The site on this acyl carrier protein poses a chemical problem: an exposed patch of leucine, valine and alanine is bordered by acidic side chains. A binder has to cover the nonpolar surface while accommodating carboxylates that are costly to strip of water. The candidate here is a 65-residue helical minibinder, and every mutation is made in it. All structures and binding effects described are computed, and none has been measured.

Target sequence: MRATTSSRLTRTVSTRPETEEYPVTQDAAQGVSQLHTAVRSIVAEELEIEPEELTENANFEEEYEADSLSLLAIVARFEHELSVVIPSDRVGEMVNLDMVLKLVSENSGAGSDV

Starting binder: PNNLSRKELRKAIRPMVEELAEPIVKEIKEMNEEELSEEEEEKLYMYAMKVAYKAVVRAIEKANQ

Backbone model:
Amino acid sequence: MRATTSSRLTRTVSTRPETEEYPVTQDAAQGVSQLHTAVRSIVAEELEIEPEELTENANFEEEYEADSLSLLAIVARFEHELSVVIPSDRVGEMVNLDMVLKLVSENSGAGSDV
Amino acid sequence: PNNLSRKELRKAIRPMVEELAEPIVKEIKEMNEEELSEEEEEKLYMYAMKVAYKAVVRAIEKANQ
């Protein structure tokens, strides 16, 4: 049980935590941009490169030494962290970041359905 | 050892994932009355590998808890 205690800056003045910086929910276009950023981060992490090293058209196998398990690891994280399920019969299409982003957008519940 | 990179871990578990995927492929092919095309077999293989991979990773995580 934590008491609402003042911050150290003002010696007894209670301040609300500054951790309430939720991203402001925006329209679907904003959500898609944040989704693509998360996809890039996951892909880069699983390929053990910096996100800035990913280019949209670089072949994962040729440029980053990806193999089929690298792609499956990426897919598993999409499911767990982003709630995006790539159909298993389309995993073979994930040959570069451009194709990954397309597949994620097609299978995202991020909400651009009109 | 225990400090494997992500790629090293995947390389280490790949034979186990493949071994678990084989019966999944066999089971689904036996459920089909017609032979699968080359494309359909590739898609089935990727499905089986995904199921096997997730199972292996889950088992490793549970064993390490």

## Round 1: S5E/R6P/K7A

Binder Ser5 hydrogen-bonds to target Glu48, Arg6 forms a salt bridge with target Glu46, and Lys7 hydrogen-bonds to the backbone of target Leu47 and Tyr64. With S5E/R6P/K7A, the design ranks far worse and has no reliable bound structure. Removing two positive charges and adding a negative one probably suits this acidic edge poorly.

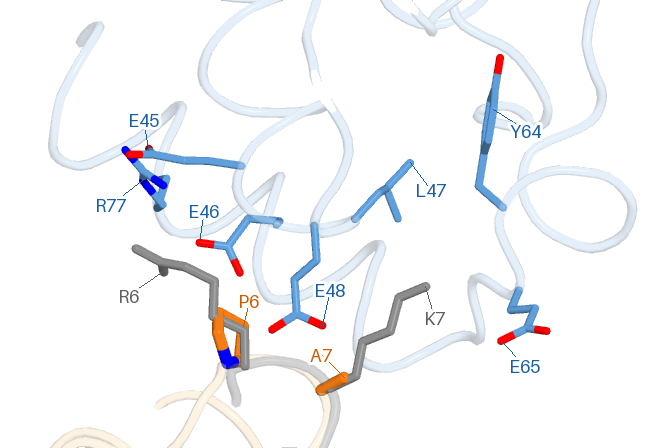
R6P and K7A, overlaid on the earlier pose near target Glu46, Leu47 and Glu48, with old side chains gray, new ones orange and target residues blue. Each close-up shows one of several predicted models, with close polar atoms joined by dashes; the discussion ignores those that don't recur across predictions.

## Round 2: R6P/L44A/Y47F

Besides pairing with target Glu46, binder Arg6 lies near the like-charged target Arg77. In the second helix, Leu44 has no lasting partner and Tyr47 rests against target Ser88. The modelled interaction gets stronger, and R6P/L44A/Y47F becomes the best design so far.

Pro6 still lies against target Glu46 and Glu48, Phe47 only grazes target Ser88, and binder Lys7 gains a backbone hydrogen bond to target Glu48. Proline may stabilize the start of the helix and relieve charge repulsion, though no mutation is isolated. Its success here points to S5E or K7A as the trouble in round 1.

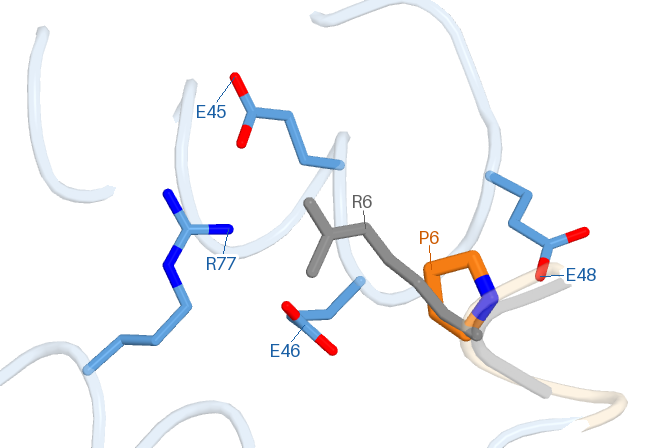
R6P beside target Glu46, Glu48 and Arg77.

## Round 3: R10V/R14E/V17T

Binder Arg10 forms a salt bridge and a hydrogen bond with target Glu46 and lies against target Leu69, Ser70 and Ala73. Arg14 pairs with target Asp67, while Val17 brushes target Leu69. The predicted loss is large, with no dependable pose. Valine cannot replace a salt bridge, and glutamate would probably repel target Asp67.

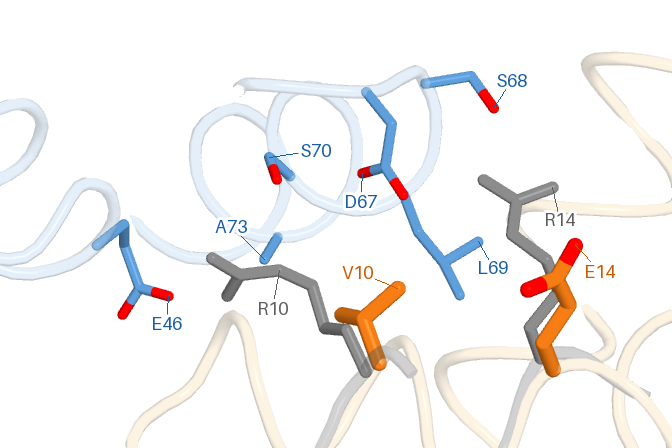
R10V and R14E, overlaid on the earlier pose near target Glu46, Asp67 and Leu69.

## Round 4: R10M/K43M/M46I

Binder Arg10 changes again, together with Lys43, which touches target Asp89, and Met46, which contacts target Leu72 and Val91. The variant ranks far worse, and its placement is uncertain. Methionine is long and flexible like arginine, but lacks the charge and hydrogen-bond donors that target Glu46 seems to need. The other mutations may contribute.

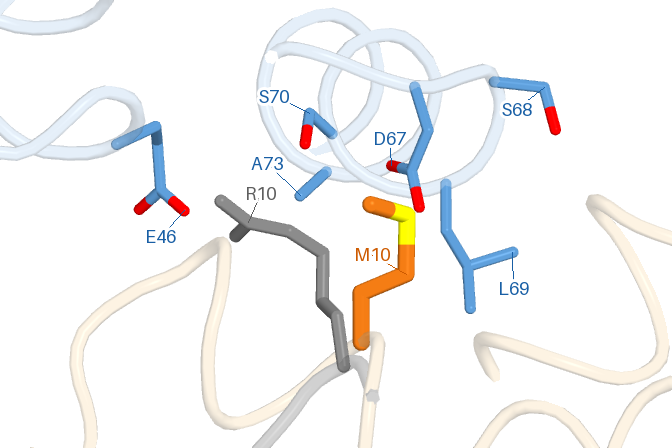
R10M, overlaid on the earlier pose near target Glu46, Leu69 and Ser70.

## Round 5: P6Y/K43D

Binder Pro6 sits against target Glu46 and Glu48, and Lys43 against target Asp89. The modelled interaction gets much weaker, leaving no trustworthy pose. Tyrosine may crowd the first site, or aspartate may be repelled at the second.

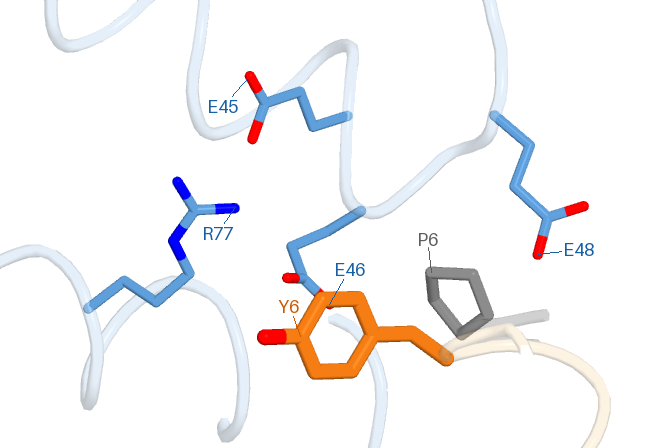
P6Y, overlaid on the earlier pose near target Glu46 and Glu48.

## Round 6: K7T/E8D/I13L

Binder Lys7 reaches the backbone of target Leu47 and Tyr64, whereas Glu8 scarcely meets target Glu48 and Ile13 has no regular contact. This combination ranks far worse and cannot be placed with confidence. The other two changes are conservative, so the likeliest cause is that threonine is too short to replace lysine.

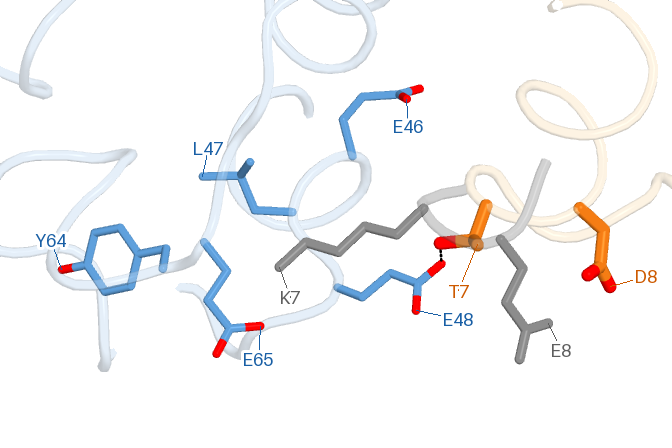
K7T and E8D near target Leu47, Glu48 and Tyr64.

## Round 7: N2P/K7R

Binder Asn2 makes no steady contact, while Lys7 hydrogen-bonds to target Leu47, Glu48 and Tyr64. The result is a predicted gain, and N2P/K7R is carried into the best design so far.

Arg7 keeps those bonds and adds one to the backbone of target Glu65. Elsewhere in the binder, Lys50 gains a hydrogen bond to the backbone of target Ile86, and Arg10 loses touch with target Ala73. Arginine's broad guanidinium group can serve several carbonyls at once, a plausible explanation, although Pro2 could help without touching the target.

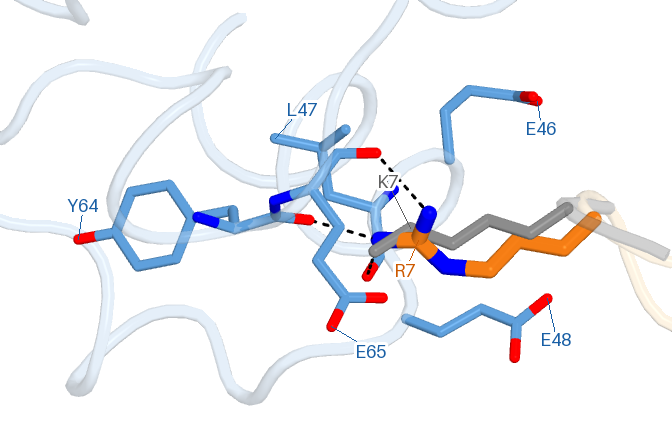
K7R near target Leu47, Tyr64 and Glu65.

## Round 8: K11E/M46A/K50L

Binder Lys11 has no steady partner, and Met46 contacts target Leu72 and Val91. Lys50 lies across target Leu72 and Val75, bonding to target Glu79 and Ile86. The ranking is essentially unchanged, and the mutations are not kept.

Leu50 gives up the polar bonds but covers target Leu72, Val75 and Ser88. Ala46 loses its hydrophobic contacts, and Glu11 sits near the like-charged target Asp67. Binder Met49 now reaches target Leu72, while Tyr53 leaves target Leu69. New nonpolar contacts may offset the losses.

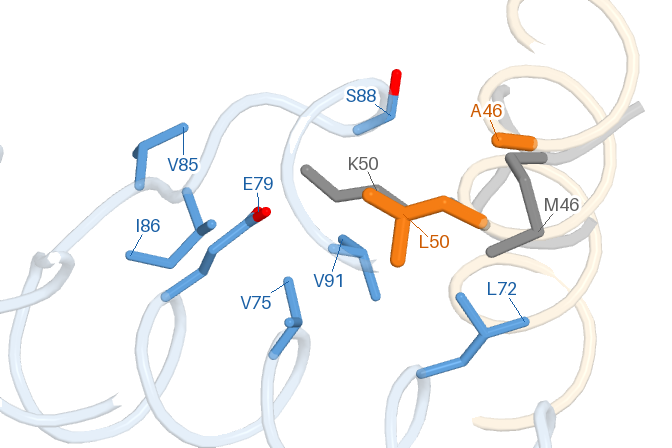
K50L and M46A near target Leu72, Val75, Glu79 and Val91.

## Round 9: E8M/R14K/K50R

Binder Glu8 grazes target Glu48, Arg14 contacts target Asp67 and Leu69, and Lys50 pairs with target Glu79. The variant ranks about level, so the best design so far stands.

Met8 makes no lasting contact. Lys14 stays against target Leu69 without the salt bridge, while Arg50 retains lysine's contacts and adds a hydrogen bond to target Ser88. These effects may cancel, or each may be small.

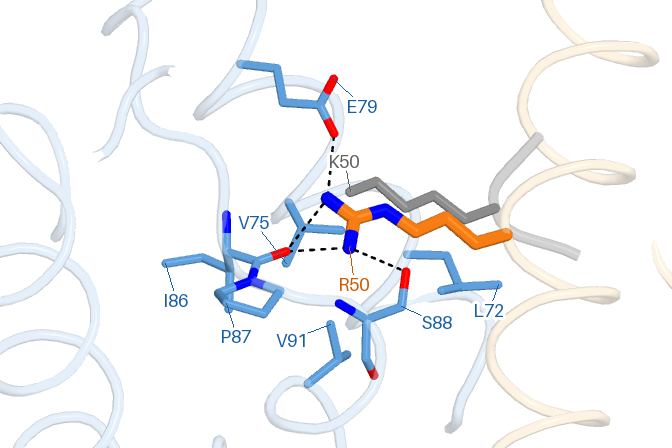
K50R near target Glu79, Ile86 and Ser88.

## Round 10: L4P/K26D

Neither Leu4, in the binder's opening loop, nor Lys26, in its first helix, steadily touches the target. There is no appreciable predicted change, and the pair is set aside. The replacements also make no steady contact, which probably explains why even a charge reversal is tolerated.

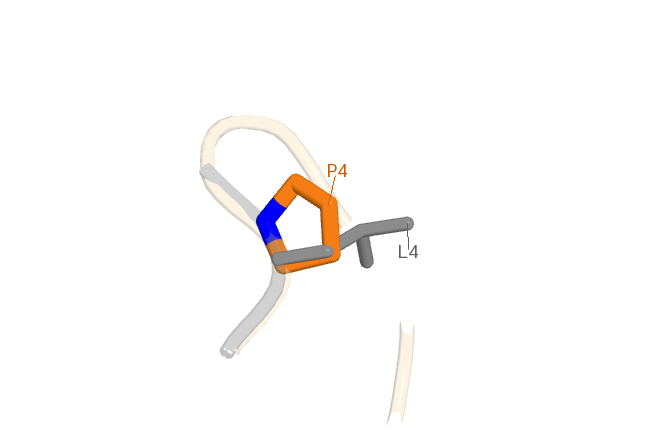
L4P, with no target residue close enough to be drawn.

## Round 11: P6R/R7H

Binder Pro6 rests on target Glu46 and Glu48, and Arg7 bonds to the backbone of target Leu47, Tyr64 and Glu65. A large predicted loss follows.

Arg6 forms salt bridges with target Glu45 and Glu46 but again lies near target Arg77. His7 keeps its contact with target Leu47 and the backbone bond to target Glu48, yet loses the other hydrogen bonds. Binder Lys50 lets go of target Ile86, while Arg10 regains target Ala73. The new salt bridges apparently cannot make up for the lost backbone contacts.

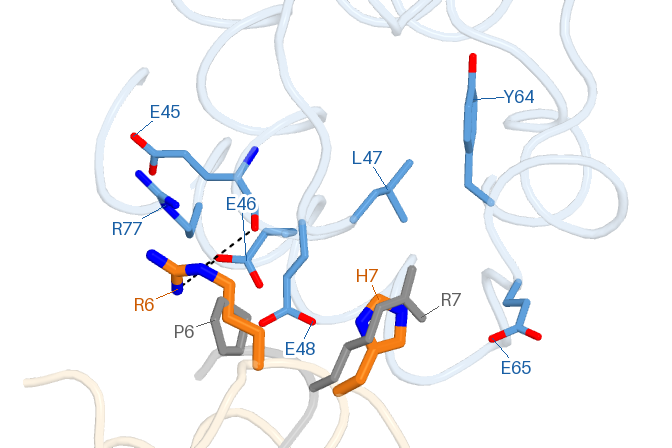
R7H and P6R near target Glu45, Glu46, Leu47 and Tyr64.

## Round 12: R7L/R10Y/R14Q

These three binder arginines engage the target's backbone around Tyr64, its Glu46 and its Asp67, respectively. The design ranks far worse, with no credible pose. Neutralizing all three probably removes much of the attraction to the acidic edge.

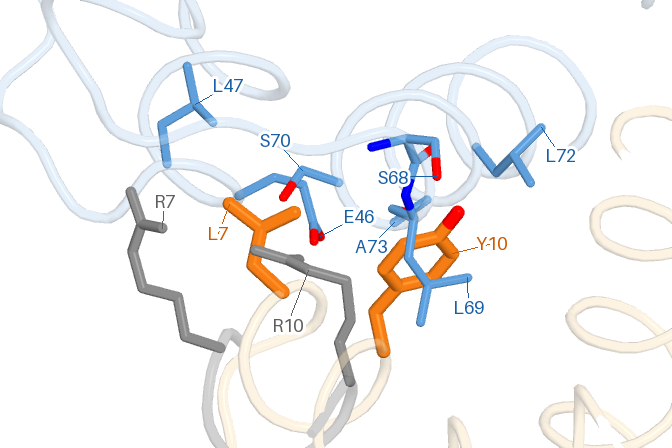
R7L and R10Y, overlaid on the earlier pose near target Glu46, Leu47 and Leu69.

## Round 13: E8G/R10E/F47L

Binder Glu8 and Phe47 only skim target Glu48 and Ser88, whereas Arg10 pairs with target Glu46. The modelled interaction weakens sharply and the pose becomes unreliable. Glu10 would confront one carboxylate with another, and glycine may also loosen the helix.

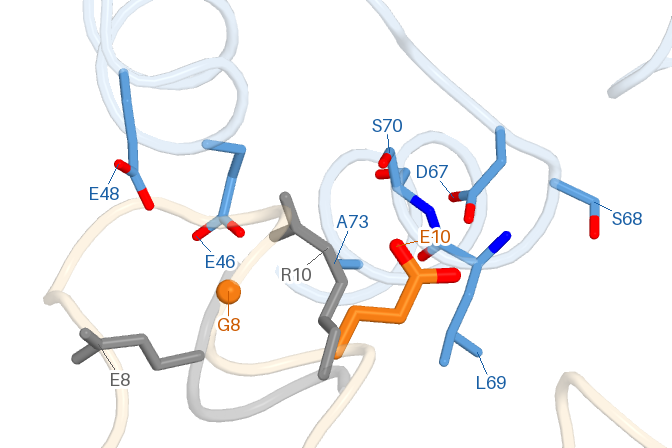
R10E and E8G, overlaid on the earlier pose near target Glu46 and Glu48.

## Round 14: R10Y/Y53R

Binder Arg10 bonds to target Glu46, and Tyr53 covers target Leu69, Ala73 and Ala76. This exchange ranks far worse and yields no convincing complex. It preserves net charge, suggesting that location matters: the acidic site loses its partner while the nonpolar patch is offered a charge.

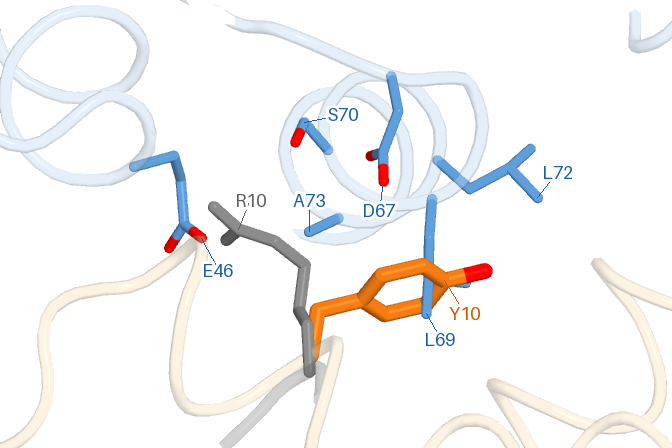
R10Y, overlaid on the earlier pose near target Glu46, Leu69 and Ser70.

## Round 15: R7M/R14P/Y53I

Binder Arg7 hydrogen-bonds to the target backbone, Arg14 pairs with target Asp67, and Tyr53 covers the patch around target Ala73. The predicted loss is severe, with no secure placement. Methionine's side chain cannot donate hydrogen bonds, proline may distort the middle of the helix, and isoleucine offers less surface. Any could be responsible.

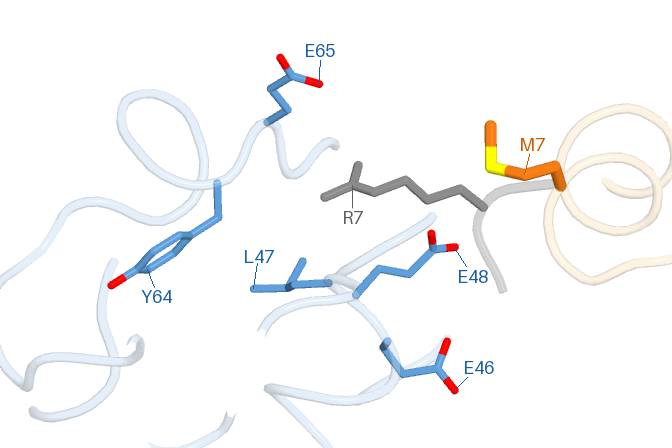
R7M, overlaid on the earlier pose near target Leu47, Tyr64 and Glu65.

## Round 16: R7S/K54R

Binder Arg7 reaches the backbone of target Leu47, Tyr64 and Glu65, and Lys54 forms a salt bridge with target Glu79. The variant ranks far worse. Arg54 preserves the salt bridge, but Ser7 bonds only to target Glu48, so lost reach at position 7 is the likely cause.

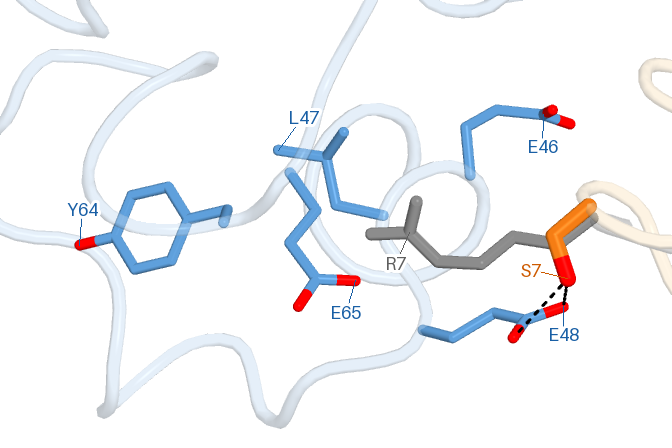
R7S near target Leu47, Glu48, Tyr64 and Glu65.

## What the target asks of a binder

The best design overall comes from round 7 and carries N2P/R6P/K7R/L44A/Y47F. It ranks far better than the start, with a confidently predicted interface.

Final binder: PPNLSPRELRKAIRPMVEELAEPIVKEIKEMNEEELSEEEEEKAYMFAMKVAYKAVVRAIEKANQ

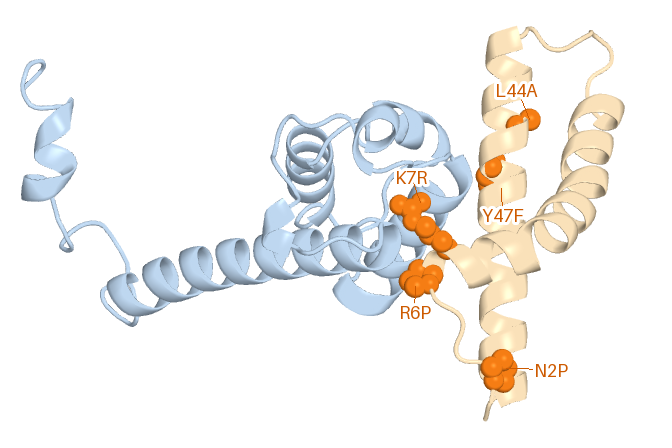
The final complex, with the target pale blue, the binder pale orange and side chains that differ from the start as orange spheres.

The predictions favor long, positively charged side chains at two binder positions. Position 7 takes lysine or, apparently better, arginine to reach the backbone around target Leu47, Tyr64 and Glu65. Position 10 takes arginine to pair with target Glu46. Every variant with other chemistry at either position ranks far worse, though always alongside further mutations. Proline suits binder position 6, and position 14, facing target Asp67 and Leu69, tolerates lysine as well as arginine.

On the binder's second helix, the predictions favor keeping Tyr53 over the nonpolar patch and Lys43 beside target Asp89, although neither is tested alone. Binder Lys54 supplies a salt bridge to target Glu79. Position 50 accepts lysine, arginine or leucine, each able to cover target Leu72 and Val75, and position 46 tolerates alanine in one combination. The changes to avoid are shortening or neutralizing binder residues 7 and 10, and placing acids directly against the target's carboxylates.